Scientist: A phenylalanine on one helix marks this site on our target, an HTH tetR-type domain-containing protein.

The target sequence is: MARPRKFDEQALLDAATELFWSQGYDETSVDDVSTASGVGNGSIYAAYGSKQGLFLAVFERYCDRRAAFVEGVMDASYDSAREAARAFFDAIIVDCSTQPGRRGCLMINSMASLGPKVPEVAAAGRRSTARMEQSLTDRLSEVLERSGDELATVSANLVLVSQGLIQLSRQGVPRERLDEIAAVSFDALPDAA

The starting 63-residue minibinder is: SEELRKALSRIFANLNKENTLFLAYVYLSQKYVDEDVKEIIKEIFKEKGLEKEFEEIIKEVKQ

Computed backbone of the complex, before any changes:
């Protein structure tokens, strides 16, 4: 959680998150973050070492929060596998379709642009995705009374579709259409106990 | 919109108190939160008797 520093680290990371998410890694400078946060350039470099170090701190926090978001939705009682999957897709679609400028998801955006050349970005994104898949597997296993091994690929498919929906949202696809696409996936799951 | 309200209602319908607060915080902590999302979550919290908790979240995220 919060750590002792000479500045409010969470406020700094919030400002940096907004800039990296809205402008992208290449178009954001440490000076931009300094200006938006009120934290001096020297303090930022002392804490994070470089623009990439600052970005990695932002990115890892974002990925953790992303996985925790899905875990929170799945940590509930559902009458059926279909209703659990529907709640998962609802949460994702509401998030991406109400983002300012339809900017998508910082995790997915950065994995596409930086993952091939920054191993830490790829690794953090993979860890977050694995947590989401496990969360779905755990919930579906409980509802269907089946082993998680049987459901791991189903869960991976649900996460895969959700990430595609985020990208479609970024391209301007309306929420109604995203909902229709998601329904193909969750309607394939059992509705009855 | 009505579809947004239905989606948010489904998301929150089955959550315990702890997860209700957590998910609301996630949605509301964005710098440019959608005003419809904010109003719908406020209504959901009122329905659940969590009006004070909603105001506390808003105060915290506005800092």
């Amino acid at each position: 959680m919060a750590r002792p520093r000479k500045f409010d680290e969470q406020a700094l990371l919030d400002a940096a998150t907004e800039l990296f998410w809205s402008q992208g890694y290449d178009e954001t400078s440490v000076d931009d973050v300094s200006t938006a946060s009120g934290v001096g350039n020297g303090s930022i470099y002392a804490a994070y070492g470089s623009k990439q170090g600052l970005f990695l701190a932002v990115f890892e926090r974002y990925c953790d929060r992303r996985a925790a978001f899905v875990e929170g939705v799945m940590d509930a009682s559902y009458d059926s596998a279909r209703e659990a999957a529907r709640a998962f897709f609802d949460a994702i679609i509401v998030d991406c379709s109400t983002q300012p400028g339809r900017r998508g998801c910082l995790m997915i955006n950065s994995m596409a642009s930086l993952g091939p050349k920054v191993p830490e970005v790829a690794a953090a994104g993979r860890r977050s995705t694995a947590r989401m898949e496990q969360s779905l597997t755990d919930r579906l296993s409980e509802v269907l009374e089946r082993s998680g091994d049987e459901l791991a690929t189903v869960s991976a498919n649900l996460v895969l579709v959700s990430q595609g929906l985020i990208q479609l949202s970024r391209q301007g696809v309306p929420r109604e259409r995203l909902d229709e696409i998601a329904a193909v996936s969750f309607d394939a799951l059992p509705d009855a106990a | 919109s009505e579809e947004l309200r239905k989606a948010l209602s489904r998301i929150f319908a089955n959550l315990n108190k702890e997860n209700t607060l957590f998910l609301a915080y996630v949605y509301l902590s964005q710098k440019y939160v959608d005003e419809d999302v904010k109003e719908i979550i406020k209504e959901i919290f009122k329905e659940k008797g969590l009006e004070k908790e909603f105001e506390e979240i808003i105060k915290e995220v506005k800092q």

Colleague: Every structure and outcome here is a model's prediction, plausible but never measured. Each design is compared with the template, the best binder so far.

Scientist: I need a binder at least as good as the starting one. Does V37W clear that bar?

Colleague: No, it is predicted to fall short. Val37, on the binder's third helix, rests against target Thr98. With tryptophan the binder has no reliable placement, perhaps because the large ring does not fit.

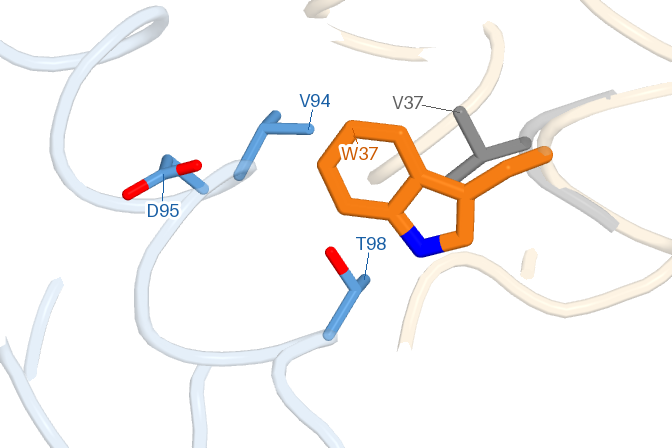
V37W laid onto the template's pose near target Val94, Asp95 and Thr98, with the old side chain gray, the new orange and the target's residues blue. In every panel, a dashed line is a polar contact in that particular model; the text goes by what most predictions agree on, which may be fewer bonds.

Scientist: Could N14R/D34R cost the binder some of its grip?

Colleague: Yes, the predicted grip loosens. In the binder's loops, Asn14 hydrogen-bonds to the backbone of target Ser77, and Asp34 lies against target Thr98. The double arginine design docks uncertainly, and neither substitution can be blamed alone.

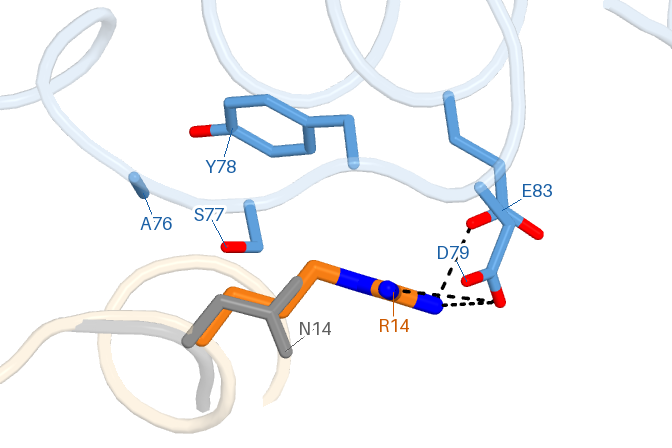
N14R beside target Ala76, Ser77, Tyr78, Asp79 and Glu83.

Scientist: Any binding penalty from A13K?

Colleague: None; it's a large predicted bonus, and this design becomes the template. Ala13, on the binder's first helix, has no steady partner, whereas lysine just reaches target Glu83. Binder Tyr32 also loses contact with target Pro100. Attraction between opposite charges may help, though so light a touch hardly explains the size of the gain.

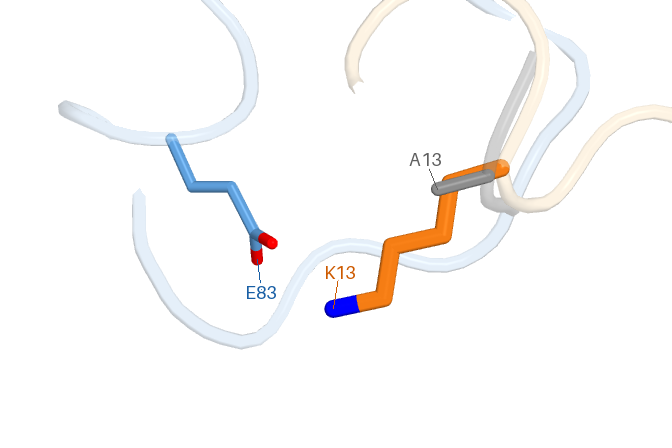
A13K beside target Glu83.

Scientist: Does K31E at least match this new template?

Colleague: No, it falls far short in the model. Lys31, in a binder loop, grazes target Glu18, and with glutamate no dependable complex emerges. Repulsion between the two acids is a plausible cause.

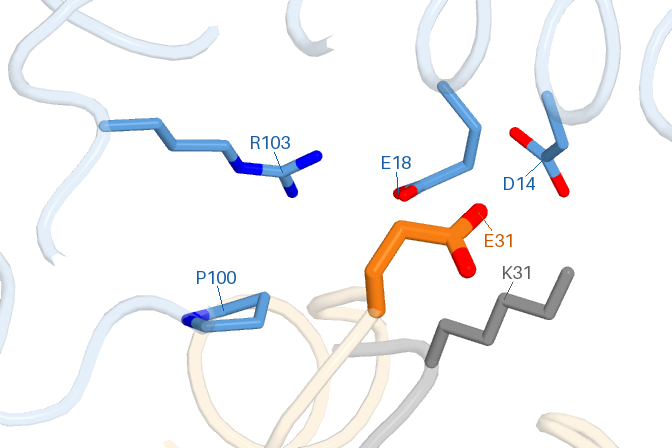
K31E laid onto the template's pose near target Asp14, Glu18, Pro100 and Arg103.

Scientist: Could R10K/F22N weaken the binder's hold?

Colleague: Yes, the predicted hold weakens greatly. Binder Arg10 forms a salt bridge with target Asp90 and lies against target Arg86 despite their like charges. Phe22, on the binder's second helix, covers target Ala68 and Phe69. The new design cannot be placed with confidence. Lysine keeps the charge while asparagine gives up a nonpolar ring, but their effects are not separated.

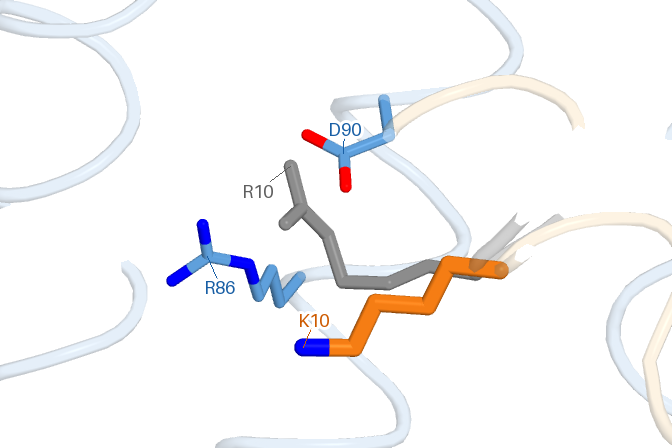
R10K beside target Arg86 and Asp90.

Scientist: Is there a penalty for V26Y?

Colleague: None; predicted binding improves greatly, and the template takes it up. Val26, on the binder's second helix, touches target Phe69. Tyrosine keeps that contact and adds a hydrogen bond to target Arg66. It probably suits this spot by offering both a ring for packing and a hydroxyl that reaches a polar neighbour.

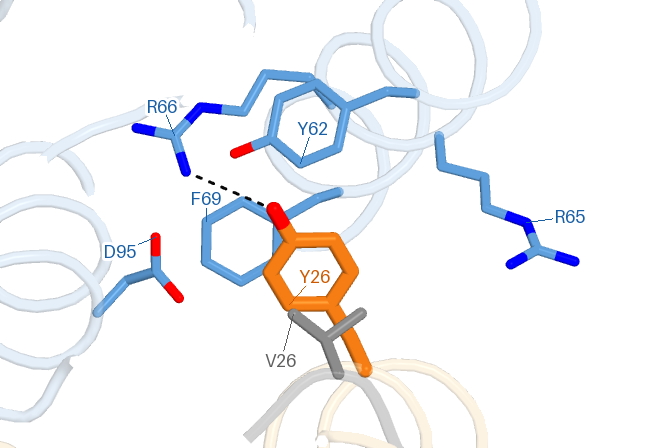
V26Y among target Tyr62, Arg65, Arg66, Phe69 and Asp95.

Scientist: Does N19H clear the bar that sets?

Colleague: No, it is predicted to miss widely. Asn19, on the binder's second helix, touches target Gly72 and hydrogen-bonds to both the backbone and side chain of target Asp75. Histidine touches both residues but keeps only the backbone bond, which suggests that the bond to the carboxylate matters.

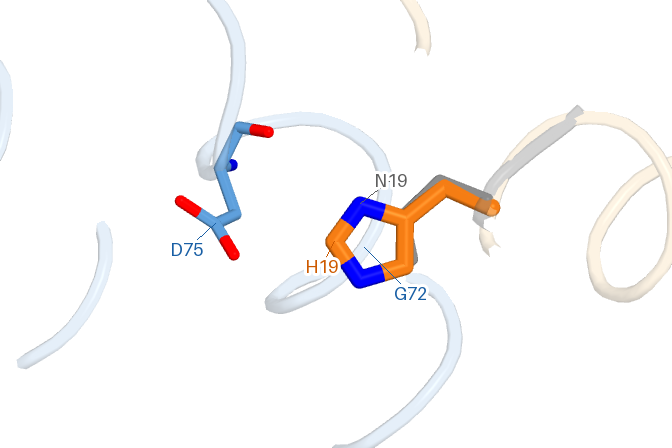
N19H beside target Gly72 and Asp75.

Scientist: Might Y26H cost some grip?

Colleague: No, the modelled grip stays about the same, and the template keeps tyrosine. Histidine still meets target Phe69, but trades the hydrogen bond to target Arg66 for one to target Asp95. A ring with a polar group seems to serve with either partner.

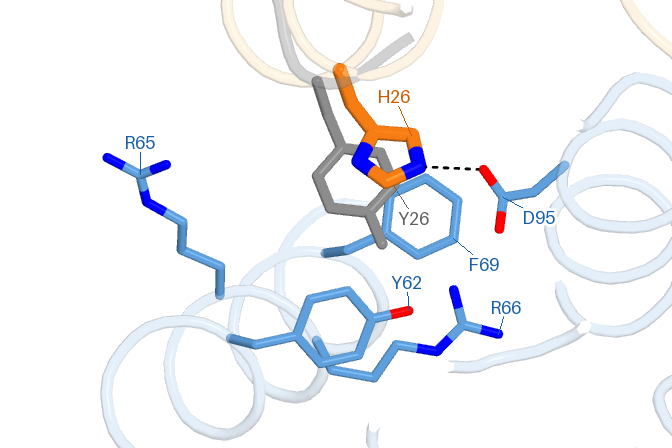
Y26H among target Tyr62, Arg65, Arg66, Phe69 and Asp95.

Scientist: Any penalty from Y27Q?

Colleague: Yes, a heavy predicted penalty. Binder Tyr27 nestles against target Phe69, Val94 and Asp95 and hydrogen-bonds to the backbone of target Ala91. Glutamine only brushes Phe69 and Asp95. It probably leaves this space underfilled, and a new contact between binder Tyr26 and target Arg65 does not make up for it.

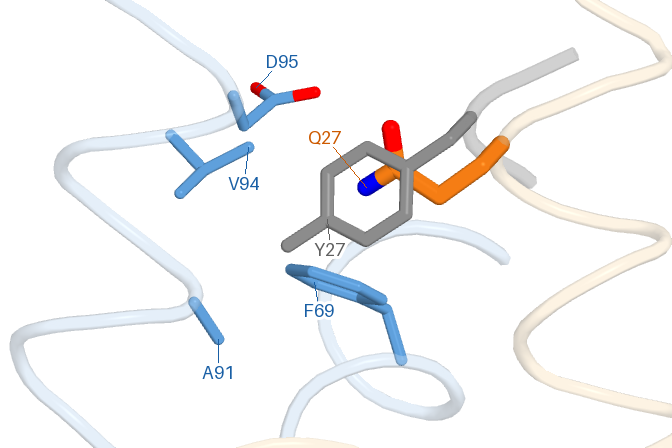
Y27Q among target Phe69, Ala91, Val94 and Asp95.

Scientist: Is the L23F design at least as good as the template?

Colleague: No, the model puts it far below. Leu23, on the binder's second helix, fits against target Phe69, Gly72 and Val73. Phenylalanine leaves the docking unresolved, possibly because a rigid ring is too bulky where the helices meet.

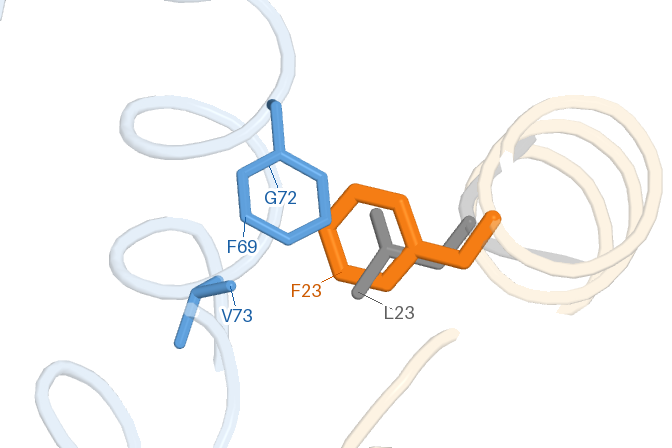
L23F beside target Phe69, Gly72 and Val73.

Scientist: Could Y27F loosen the grip?

Colleague: No, it is expected to stay much as before, and the template is unchanged. Phenylalanine keeps the contacts with target Phe69, Val94 and Asp95. The bond to target Ala91 goes, as does one between binder Ser1 and target Arg175. Set beside the glutamine result, this suggests that the ring matters more than the hydroxyl.

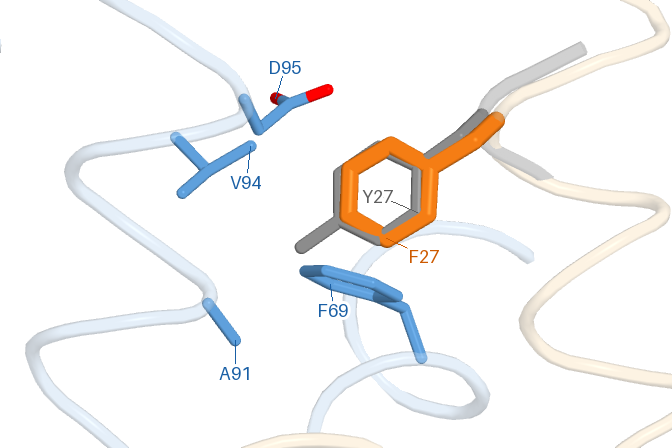
Y27F among target Phe69, Ala91, Val94 and Asp95.

Scientist: Does N19S/L23N carry a penalty?

Colleague: Yes, predicted binding is weaker. Binder Ser19 only skims target Gly72 and Asp75, without asparagine's hydrogen bonds, and binder Asn23 keeps target Phe69 and Gly72 but loses Val73. Nearby, binder Tyr26 gains a bond to target Asp95, while binder Phe22 leaves Phe69. The missing bonds or a polar group on a nonpolar patch could each be responsible.

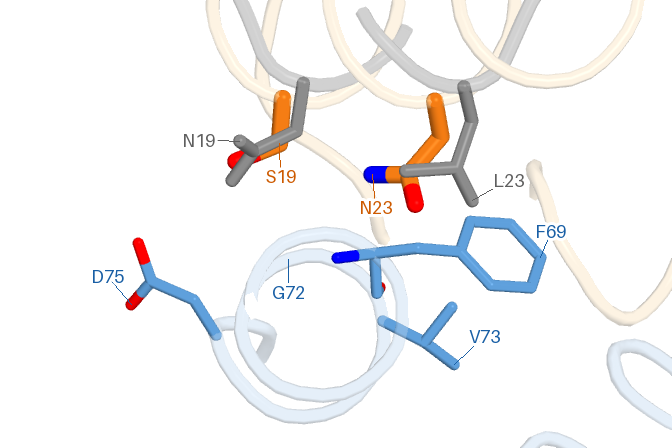
N19S/L23N beside target Phe69, Gly72, Val73 and Asp75.

Scientist: Does A7M/L23V measure up to the template?

Colleague: Yes, it is predicted to surpass it, and both substitutions carry forward. Ala7, on the binder's first helix, touches only target Asp90; methionine also reaches target Ile93, Val94, Arg175 and Asp179. Binder Val23 keeps leucine's partners. Binder Glu3 now meets Arg175 and bonds to the backbone of target Glu176, albeit near its like charge, while binder Phe22 loses target Phe69. Methionine's wider packing may explain the gain, but neither substitution is tested alone.

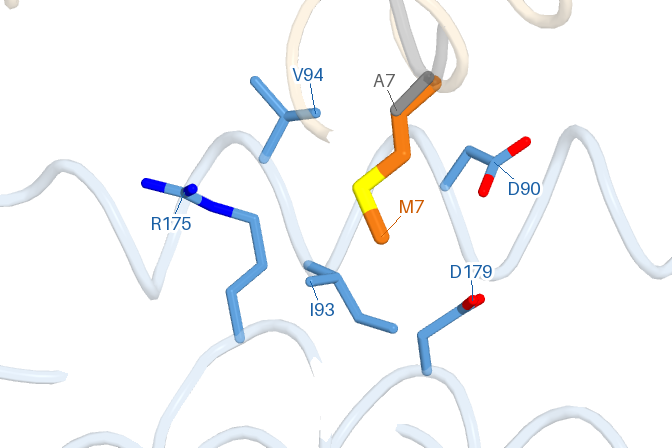
A7M among target Asp90, Ile93, Val94, Arg175 and Asp179.

Scientist: Could R10P/K31Q cost some of that hold?

Colleague: Yes, the computed hold weakens sharply. Binder Pro10 loses arginine's contacts with target Asp90 and Arg86, and may distort the first helix. Binder Gln31 still touches target Glu18 and adds a hydrogen bond through its own backbone. Binder Ile11 gains target Val73 and Ala87, but binder Met7 loses target Asp179, and the template's salt bridge from binder Lys13 to target Glu83 disappears. Proline is the likelier culprit, though the pair cannot prove it.

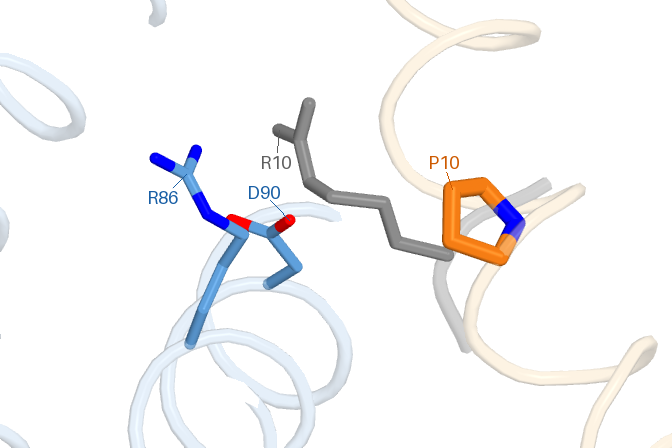
R10P beside target Arg86 and Asp90.

Scientist: Any binding penalty from F22L/Q30K?

Colleague: None predicted, and no bonus either, so the template stands. Binder Phe22 rests on target Ala68, whereas leucine only grazes Ala68 and Phe69. Gln30, in a binder loop, hydrogen-bonds to target Asp95 and Gln99; lysine instead forms a salt bridge with Asp95 and lies against target Trp21 and Gln99. Contacts also shift elsewhere, and gains and losses may cancel.

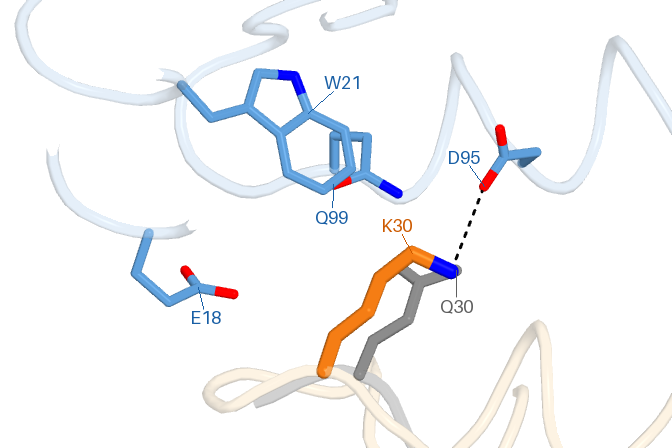
Q30K among target Glu18, Trp21, Asp95 and Gln99.

Scientist: Which design comes out best overall?

Colleague: The one carrying A7M/A13K/L23V/V26Y. It is predicted to bind far better than the start, with a confidently modelled interface.

Its sequence is: SEELRKMLSRIFKNLNKENTLFVAYYYLSQKYVDEDVKEIIKEIFKEKGLEKEFEEIIKEVKQ

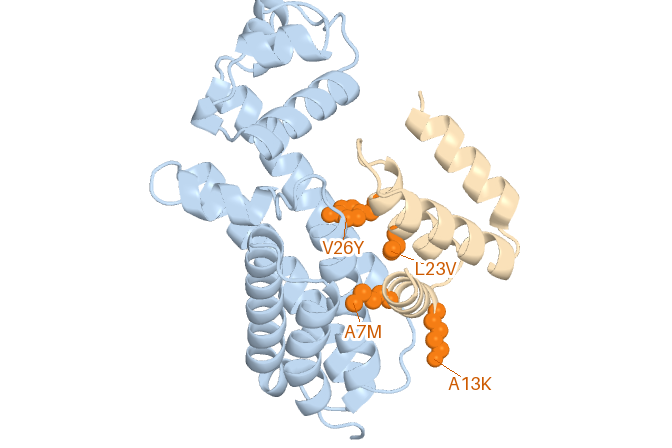
The whole final complex, with the target pale blue, the binder pale orange and the side chains that differ from the start as orange spheres.

Scientist: So what does this target want from a binder?

Colleague: The predictions favor two helices covering the nonpolar surface around target Phe69 and Val94. On the binder's second helix, that means an aromatic ring at 27, a hydrogen-bonding ring such as tyrosine or histidine at 26, and an aliphatic side chain at 23, with asparagine at 19 to engage target Asp75.

On the binder's first helix, they favor lysine at 13 near target Glu83 and methionine at 7, at least alongside valine at 23. The best design also keeps binder Arg10 paired with target Asp90. Binder positions 22 and 30 tolerate leucine and lysine together.

They disfavor, on the binder, histidine at 19, phenylalanine at 23, glutamine at 27, tryptophan at 37 and glutamate at 31, opposite target Glu18. From paired substitutions only, they also caution against proline at 10, asparagine at 22 or 23, serine at 19, and arginines at 14 and 34.